Interviewer: A helical tryptophan marks the site on our target, a DM2 domain-containing protein from Petrosaviidae.

The target reads: MAECPKKVASLIDLANLPTTLREFVGQSQISRLGCFIRVWSYIKDHNLQDQNNKNLVNCDDKLKSILLGKPQVDLAELPMLIKLHFPTEPKR

The starting nanobody reads: EVQLVESGGGLVQPGGSLRLSCAASGFTFSGAATAWYRQAPGKGRELVAGISTNGSTNYADSVKGRFTISRDNAKNTLYLQMNSLRPEDTAVYYCAADQFDPDTVIISEHWGQGTLVTVSS

A model of the two together, with the target as the first chain:
Amino acid sequence: MAECPKKVASLIDLANLPTTLREFVGQSQISRLGCFIRVWSYIKDHNLQDQNNKNLVNCDDKLKSILLGKPQVDLAELPMLIKLHFPTEPKR
Amino acid sequence: EVQLVESGGGLVQPGGSLRLSCAASGFTFSGAATAWYRQAPGKGRELVAGISTNGSTNYADSVKGRFTISRDNAKNTLYLQMNSLRPEDTAVYYCAADQFDPDTVIISEHWGQGTLVTVSS
């Protein structure tokens, strides 16, 4: 029985980036994990975690451009929102 | 052992409705962001709807106004109400759950096995 449908790119595989994410990370290729680390570092460096609830991020305009325009996201949904930018096809 | 088990798929006529369920176990459901994805034959897997830990939702443009995602943390269950179904909604629908631990920078990603939805006259 065939069990290998097309998958979202693995966390460590390099993938070509769509324009909006490319502008954010400053590279044409990055892994999902690399992109997540860049986003998490950006959040910490710009003090974007909510003062009253550290599980929430108050998005600036730059983050909104890559997180579906959401003004606020929780930490648990960051990996999900980031993976939307990565192809589910085998090509990179 | 983490499990995500989808149910409620089937054959339905255009304009019909289905409600999908995803029963979760083996992790802290209330702390995970959850979503429905779908994969049509010959196509990549795409997001249908997501719901965050605080209940915030997002939808693909193609399903806005027709589909509703919800969750019940007491029952560890994610739902997708699909109304006004069209033939192009035919796909295998997958339940997904993501977690992030900021102290260790660990990402956890879990998928169900999928449930088939066929919209055909």
């Amino acid at each position: 029985m065939a069990e290998c449908p097309k998958k979202v790119a693995s966390l460590i595989d390099l993938a070509n980036l769509p324009t909006t994410l490319r502008e954010f990370v400053g590279q044409s290729q990055i892994s999902r994990l690399g992109c997540f680390i860049r986003v998490w570092s950006y959040i910490k460096d710009h003090n974007l975690q909510d003062q009253n609830n550290k599980n929430l991020v108050n998005c600036d305009d730059k983050l909104k451009s890559i997180l579906l325009g959401k003004p606020q996201v929780d930490l648990a949904e960051l990996p999900m929102l980031i993976k939307l930018h990565f192809p589910t096809e085998p090509k990179r | 052992e983490v499990q995500l088990v989808e149910s409620g798929g089937g054959l339905v006529q255009p304009g019909g409705s289905l409600r999908l369920s995803c029963a979760a176990s083996g992790f802290t459901f209330s702390g995970a962001a959850t979503a429905w994805y779908r994969q049509a034959p010959g196509k990549g897997r795409e997001l249908v709807a997501g719901i965050s830990t605080n209940g915030s939702t997002n939808y693909a443009d193609s399903v806005k106004g027709r589909f509703t995602i919800s969750r019940d943390n007491a029952k560890n269950t994610l739902y997708l109400q699909m109304n006004s179904l069209r033939p192009e909604d035919t796909a295998v629908y997958y339940c997904a759950a993501d977690q992030f631990d900021p102290d260790t920078v660990i990402i956890s990603e879990h998928w169900g096995q999928g449930t088939l939805v066929t919209v055909s006259s």

What do our comparisons rest on?

Designer: Every structure and outcome is a computed view of the interface, not a laboratory measurement. Numbering is sequential along each chain, not an antibody scheme.

Interviewer: If we introduce S52Y and T53Y in the binder's CDR2, should we expect improvement?

Designer: No, expect a decline. Both original residues hydrogen-bond to target D74, and the variant has no reliable pose. Two tyrosines may be too bulky here.

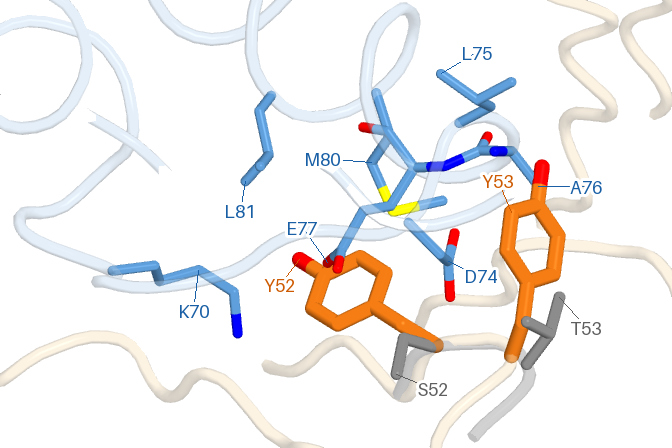
S52Y and T53Y overlaid on the earlier pose near target D74 and E77, with old side chains gray, new ones orange and target residues blue. Only one of the repeated predictions is pictured each time, with dashes for its possible hydrogen bonds; the description keeps to bonds found in a majority of the models.

Interviewer: True or false: S52H with E109Q binds about as well as the start?

Designer: False; predicted binding is far worse, with uncertain placement. Histidine may not fit beside target D74, and neutral glutamine cannot keep CDR3's salt bridges to target R32 and K83. Either could be responsible.

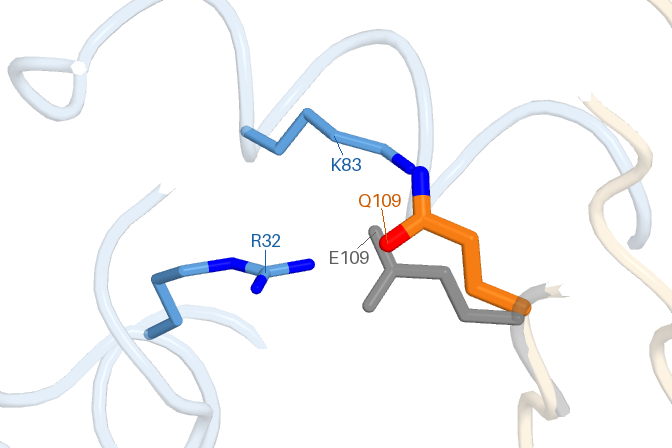
E109Q overlaid on the earlier pose, beside target R32 and K83.

Interviewer: How does I107T, in CDR3, alter recognition?

Designer: Modelled recognition worsens. Isoleucine rests against target F36 and P79. Threonine's position is unresolved, but a smaller, polar residue probably suits that hydrophobic patch less.

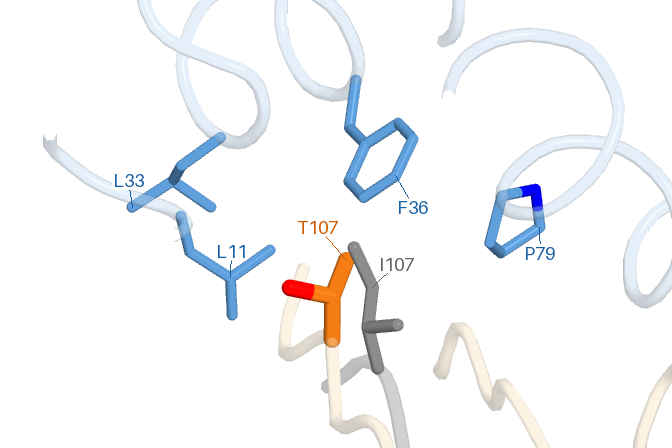
I107T beside target F36 and P79.

Interviewer: Consider T53V with F100M. Does it raise, lower or preserve binding?

Designer: It lowers predicted binding, leaving no dependable pose. Valine lacks threonine's hydroxyl for target D74, while methionine replaces a CDR3 ring nestled among target F36, W40, L75 and P79. Both losses may matter.

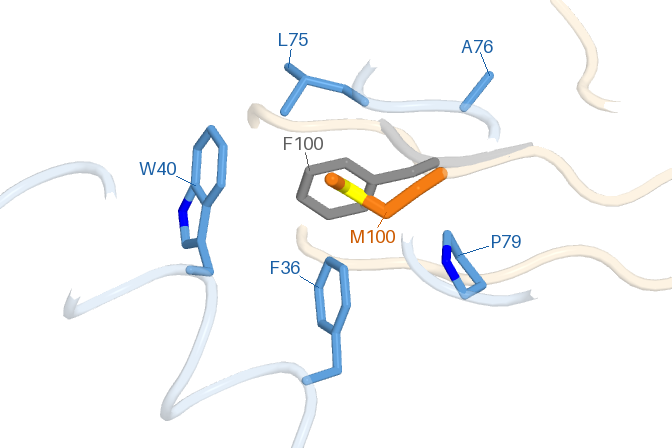
F100M among target F36, W40, L75 and P79.

Interviewer: Should we expect D98W, in CDR3, to improve the binder?

Designer: Yes, improvement is expected, making this the best design so far. Aspartate touches target M80, hydrogen-bonds to its backbone and pairs with target K83; tryptophan lies against P79 and M80. Elsewhere, binder A35, F100 and E109 lose contact with target M80, P79 and K83, respectively. Covering nonpolar surface with a broad ring apparently outweighs those losses.

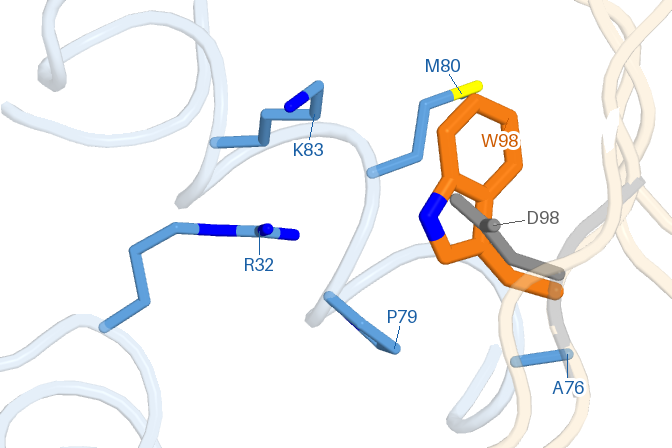
D98W beside target P79, M80 and K83.

Interviewer: Building on W98, V105K with I107L leaves binding about equal. True or false?

Designer: False; it is predicted to be far worse, with no settled pose. Binder V105 only grazes target W40, while I107 meets target F36 and P79. The added charge or leucine's different branching could be at fault.

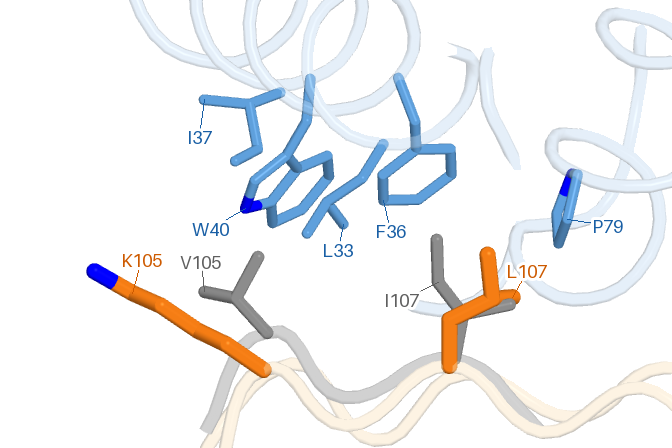
V105K and I107L overlaid on the earlier pose, near target F36, W40 and P79.

Interviewer: What do P102W and E109D do to recognition?

Designer: It worsens sharply in the prediction, and the new contacts are unclear. Tryptophan may crowd target W40 and L75, where CDR3's compact proline sits, and the shorter aspartate may fall short of target R32.

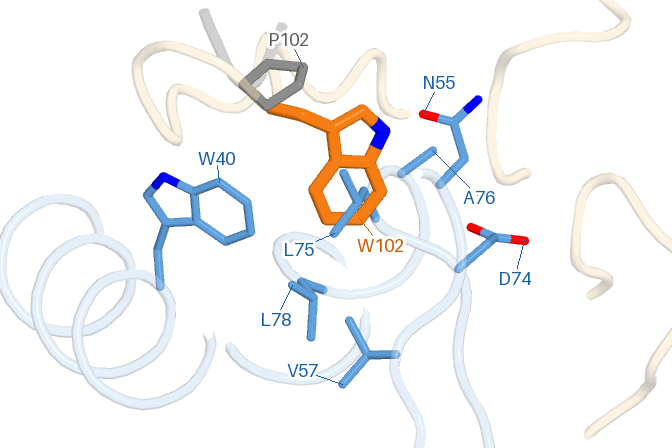
P102W overlaid on the earlier pose, near target W40 and L75.

Interviewer: Does A33L with S52Y raise, lower or preserve binding?

Designer: It greatly lowers computed binding. CDR1's A33 touches target A76 and E77, while binder S52 meets D74 and now E77. No trustworthy pose emerges, but these spaces plausibly need small residues.

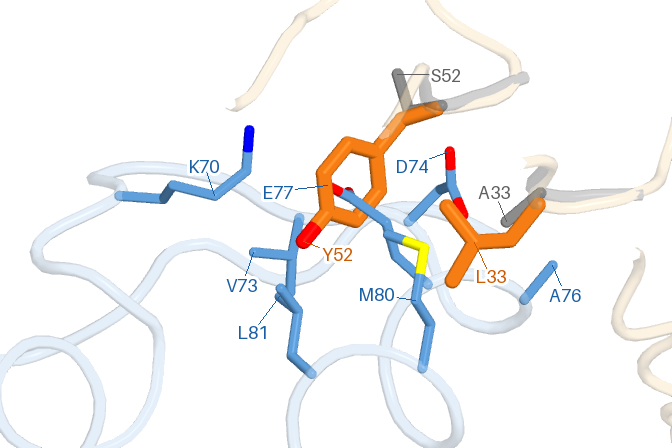
A33L and S52Y overlaid on the earlier pose, near target D74, A76 and E77.

Interviewer: Would T53N with W98I be an improvement?

Designer: No, expect a steep decline and uncertain placement. Asparagine may not reproduce threonine's hydrogen bonds to target D74, and isoleucine offers target P79 and M80 less surface. This step cannot separate the two.

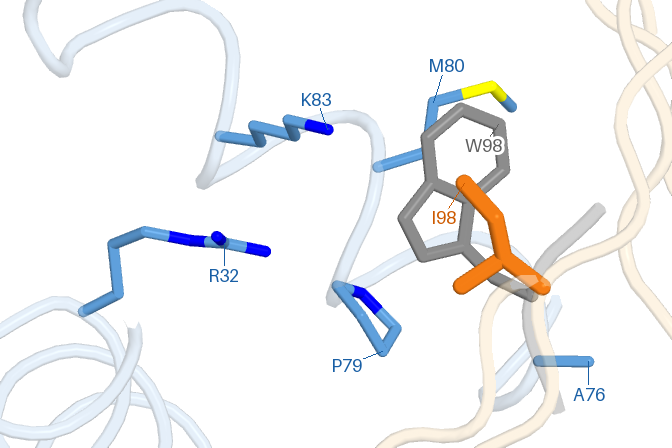
W98I beside target P79 and M80.

Interviewer: True or false: E109W alone leaves binding about the same?

Designer: False; modelled binding is far worse. Tryptophan cannot replace glutamate's salt bridge to target R32. The pose is unresolved, so lost charge and added bulk both remain possible causes.

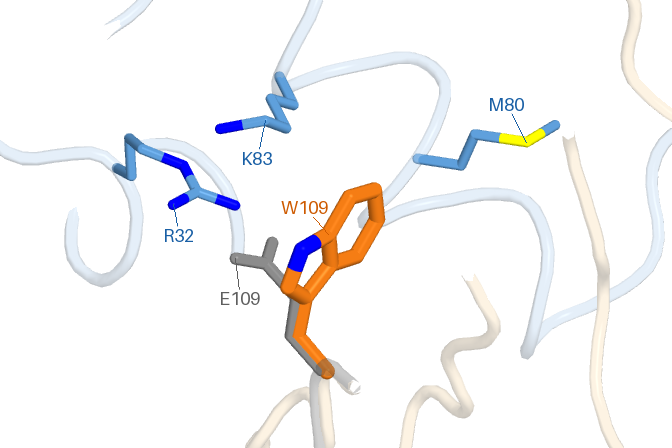
E109W overlaid on the earlier pose, near target R32 and K83.

Interviewer: How does P102T change recognition?

Designer: Predicted recognition becomes much worse, without a clear pose. Proline fits against target W40 and L75 and restricts the backbone, so threonine may sacrifice both nonpolar contact and loop shape.

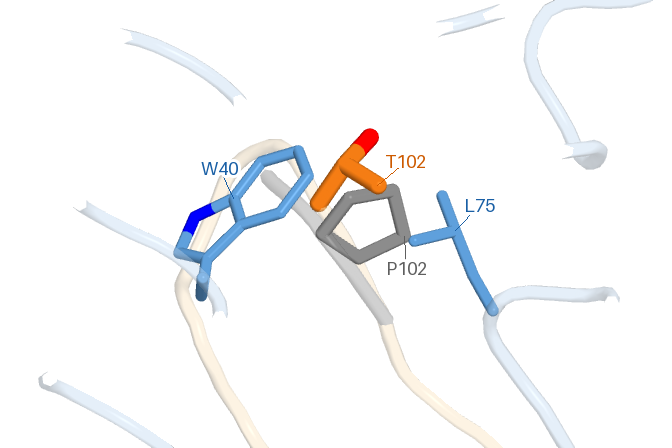
P102T beside target W40 and L75.

Interviewer: Consider S52D. Does binding rise, fall or hold?

Designer: It falls steeply in the prediction. Serine hydrogen-bonds to target D74 and touches E77. Aspartate cannot be placed reliably, but it lacks that hydroxyl, as tyrosine and histidine do at that spot, and would probably repel both acids.

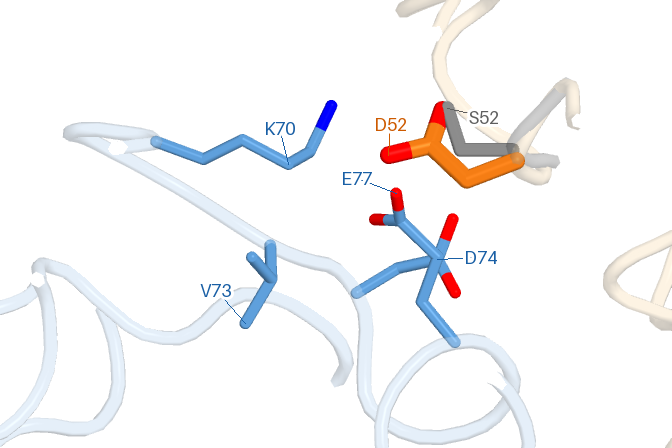
S52D overlaid on the earlier pose, near target D74 and E77.

Interviewer: Should F100E with P102S improve the binder?

Designer: No, expect a large decline. Both original residues contact target W40 and L75, and the phenylalanine also reaches F36. The new arrangement is uncertain, but charged or polar replacements seem poorly matched to this oily surface.

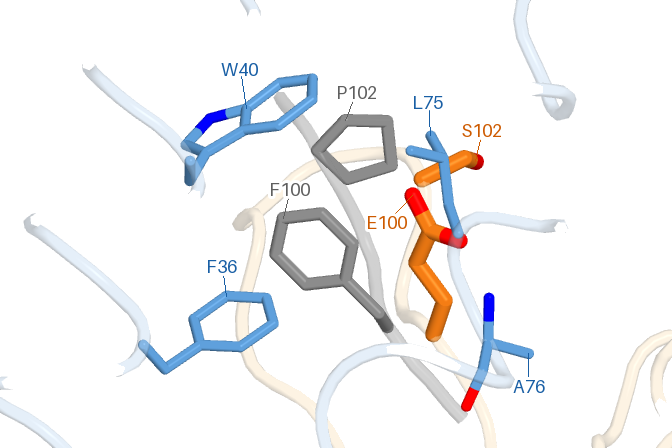
F100E and P102S overlaid on the earlier pose, near target F36, W40 and L75.

Interviewer: N58S with I107P roughly matches the best design so far. True or false?

Designer: False; predicted binding is worse. CDR2's N58 leans on target L68, which serine hardly reaches. Proline retains isoleucine's contacts with target F36 and P79, though it may strain the loop. Either substitution could explain the drop.

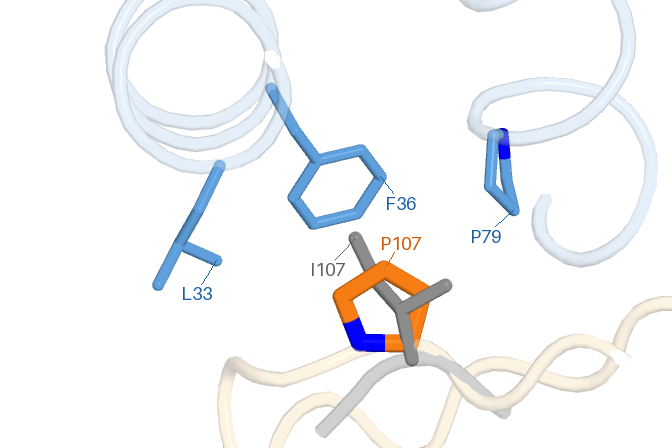
I107P near target F36 and P79, with the old binder overlaid on the new pose.

Interviewer: How does S56T, in CDR2, affect recognition?

Designer: Computed recognition worsens. Serine hydrogen-bonds to target K70, whereas threonine only brushes it, and binder S52 loses contact with target E77. The extra methyl group may shift the loop.

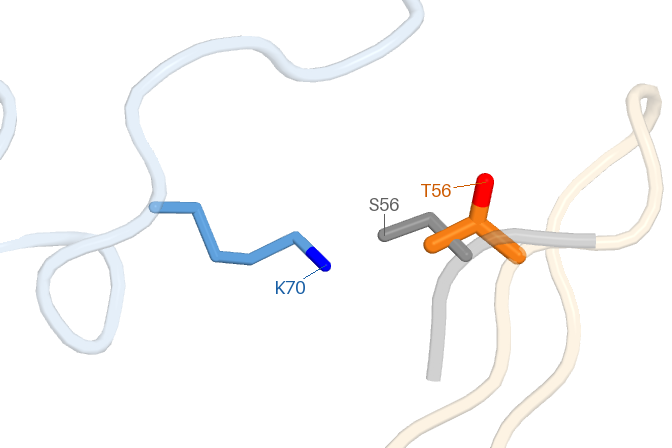
S56T beside target K70.

Interviewer: Does T53S with I107A raise, lower or preserve binding?

Designer: It lowers expected binding greatly, leaving the pose in doubt. Serine keeps a hydroxyl but loses a methyl beside target D74, and alanine offers target F36 and P79 little surface. Either trimming could loosen the fit.

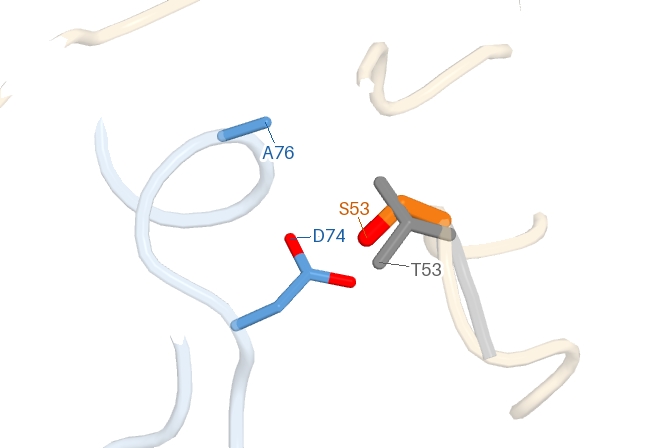
T53S overlaid on the earlier pose, near target D74 and A76.

Interviewer: If we introduce N54S and V105L, should the binder improve?

Designer: Yes, improvement is expected, and both carry forward. CDR2's N54 skims target L56 and D74, while serine skims only D74. Binder residue 105 stays at the fringe of target W40. These faint contacts do not explain the gain.

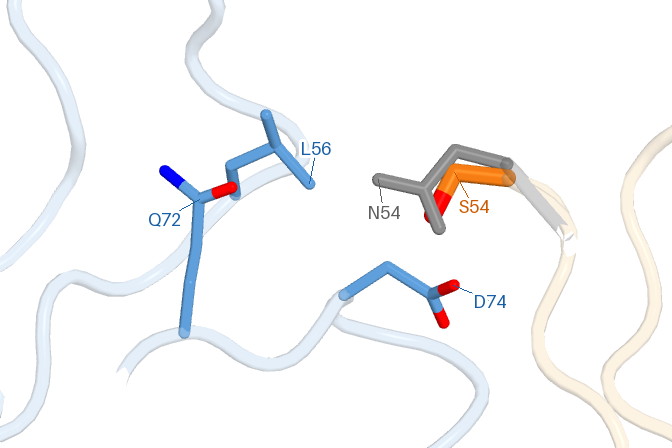
N54S near target L56, Q72 and D74.

Interviewer: True or false: adding T34M and L105V leaves binding about equal?

Designer: False; predicted binding is better, and both are kept. Before and after, CDR1's residue 34 scarcely meets target M80, and binder residue 105 scarcely meets target W40. The contacts offer no explanation, and neither substitution is isolated.

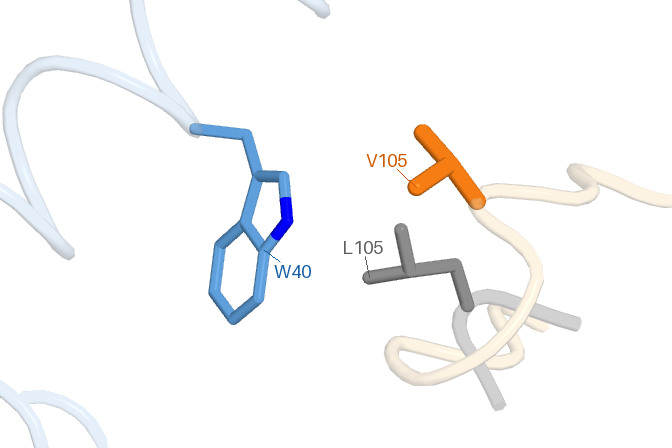
L105V beside target W40.

Interviewer: Which design ranks highest overall?

Designer: The one carrying T34M, N54S and D98W. It is predicted to bind far better than the start, with moderate confidence in its interface.

Its sequence is: EVQLVESGGGLVQPGGSLRLSCAASGFTFSGAAMAWYRQAPGKGRELVAGISTSGSTNYADSVKGRFTISRDNAKNTLYLQMNSLRPEDTAVYYCAAWQFDPDTVIISEHWGQGTLVTVSS

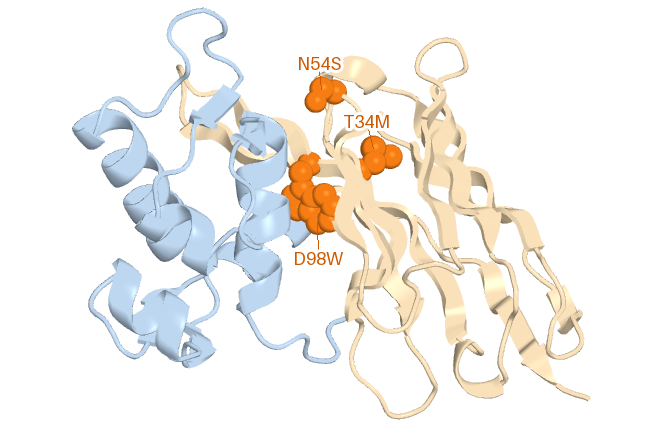
The final complex, with the target pale blue, the binder pale orange and side chains differing from the start as orange spheres.

Interviewer: What does this target want from a binder?

Designer: The predictions favor a hydrophobic CDR3: tryptophan at 98 over target P79 and M80, phenylalanine at 100 and proline at 102 against target W40 and L75, and isoleucine at 107 against target F36 and P79.

Around it, they favor small hydroxyl residues, with binder S52 and T53 bonding to target D74 and binder S56 to target K70, plus glutamate at 109 for target R32. The cases for binder T53 and F100 rest on contacts and paired substitutions only.

They disfavor bulk or negative charge at binder position 52, polar replacements on the hydrophobic patch, and loss of the salt bridge at 109. Even one added methyl at 56 carries a predicted cost.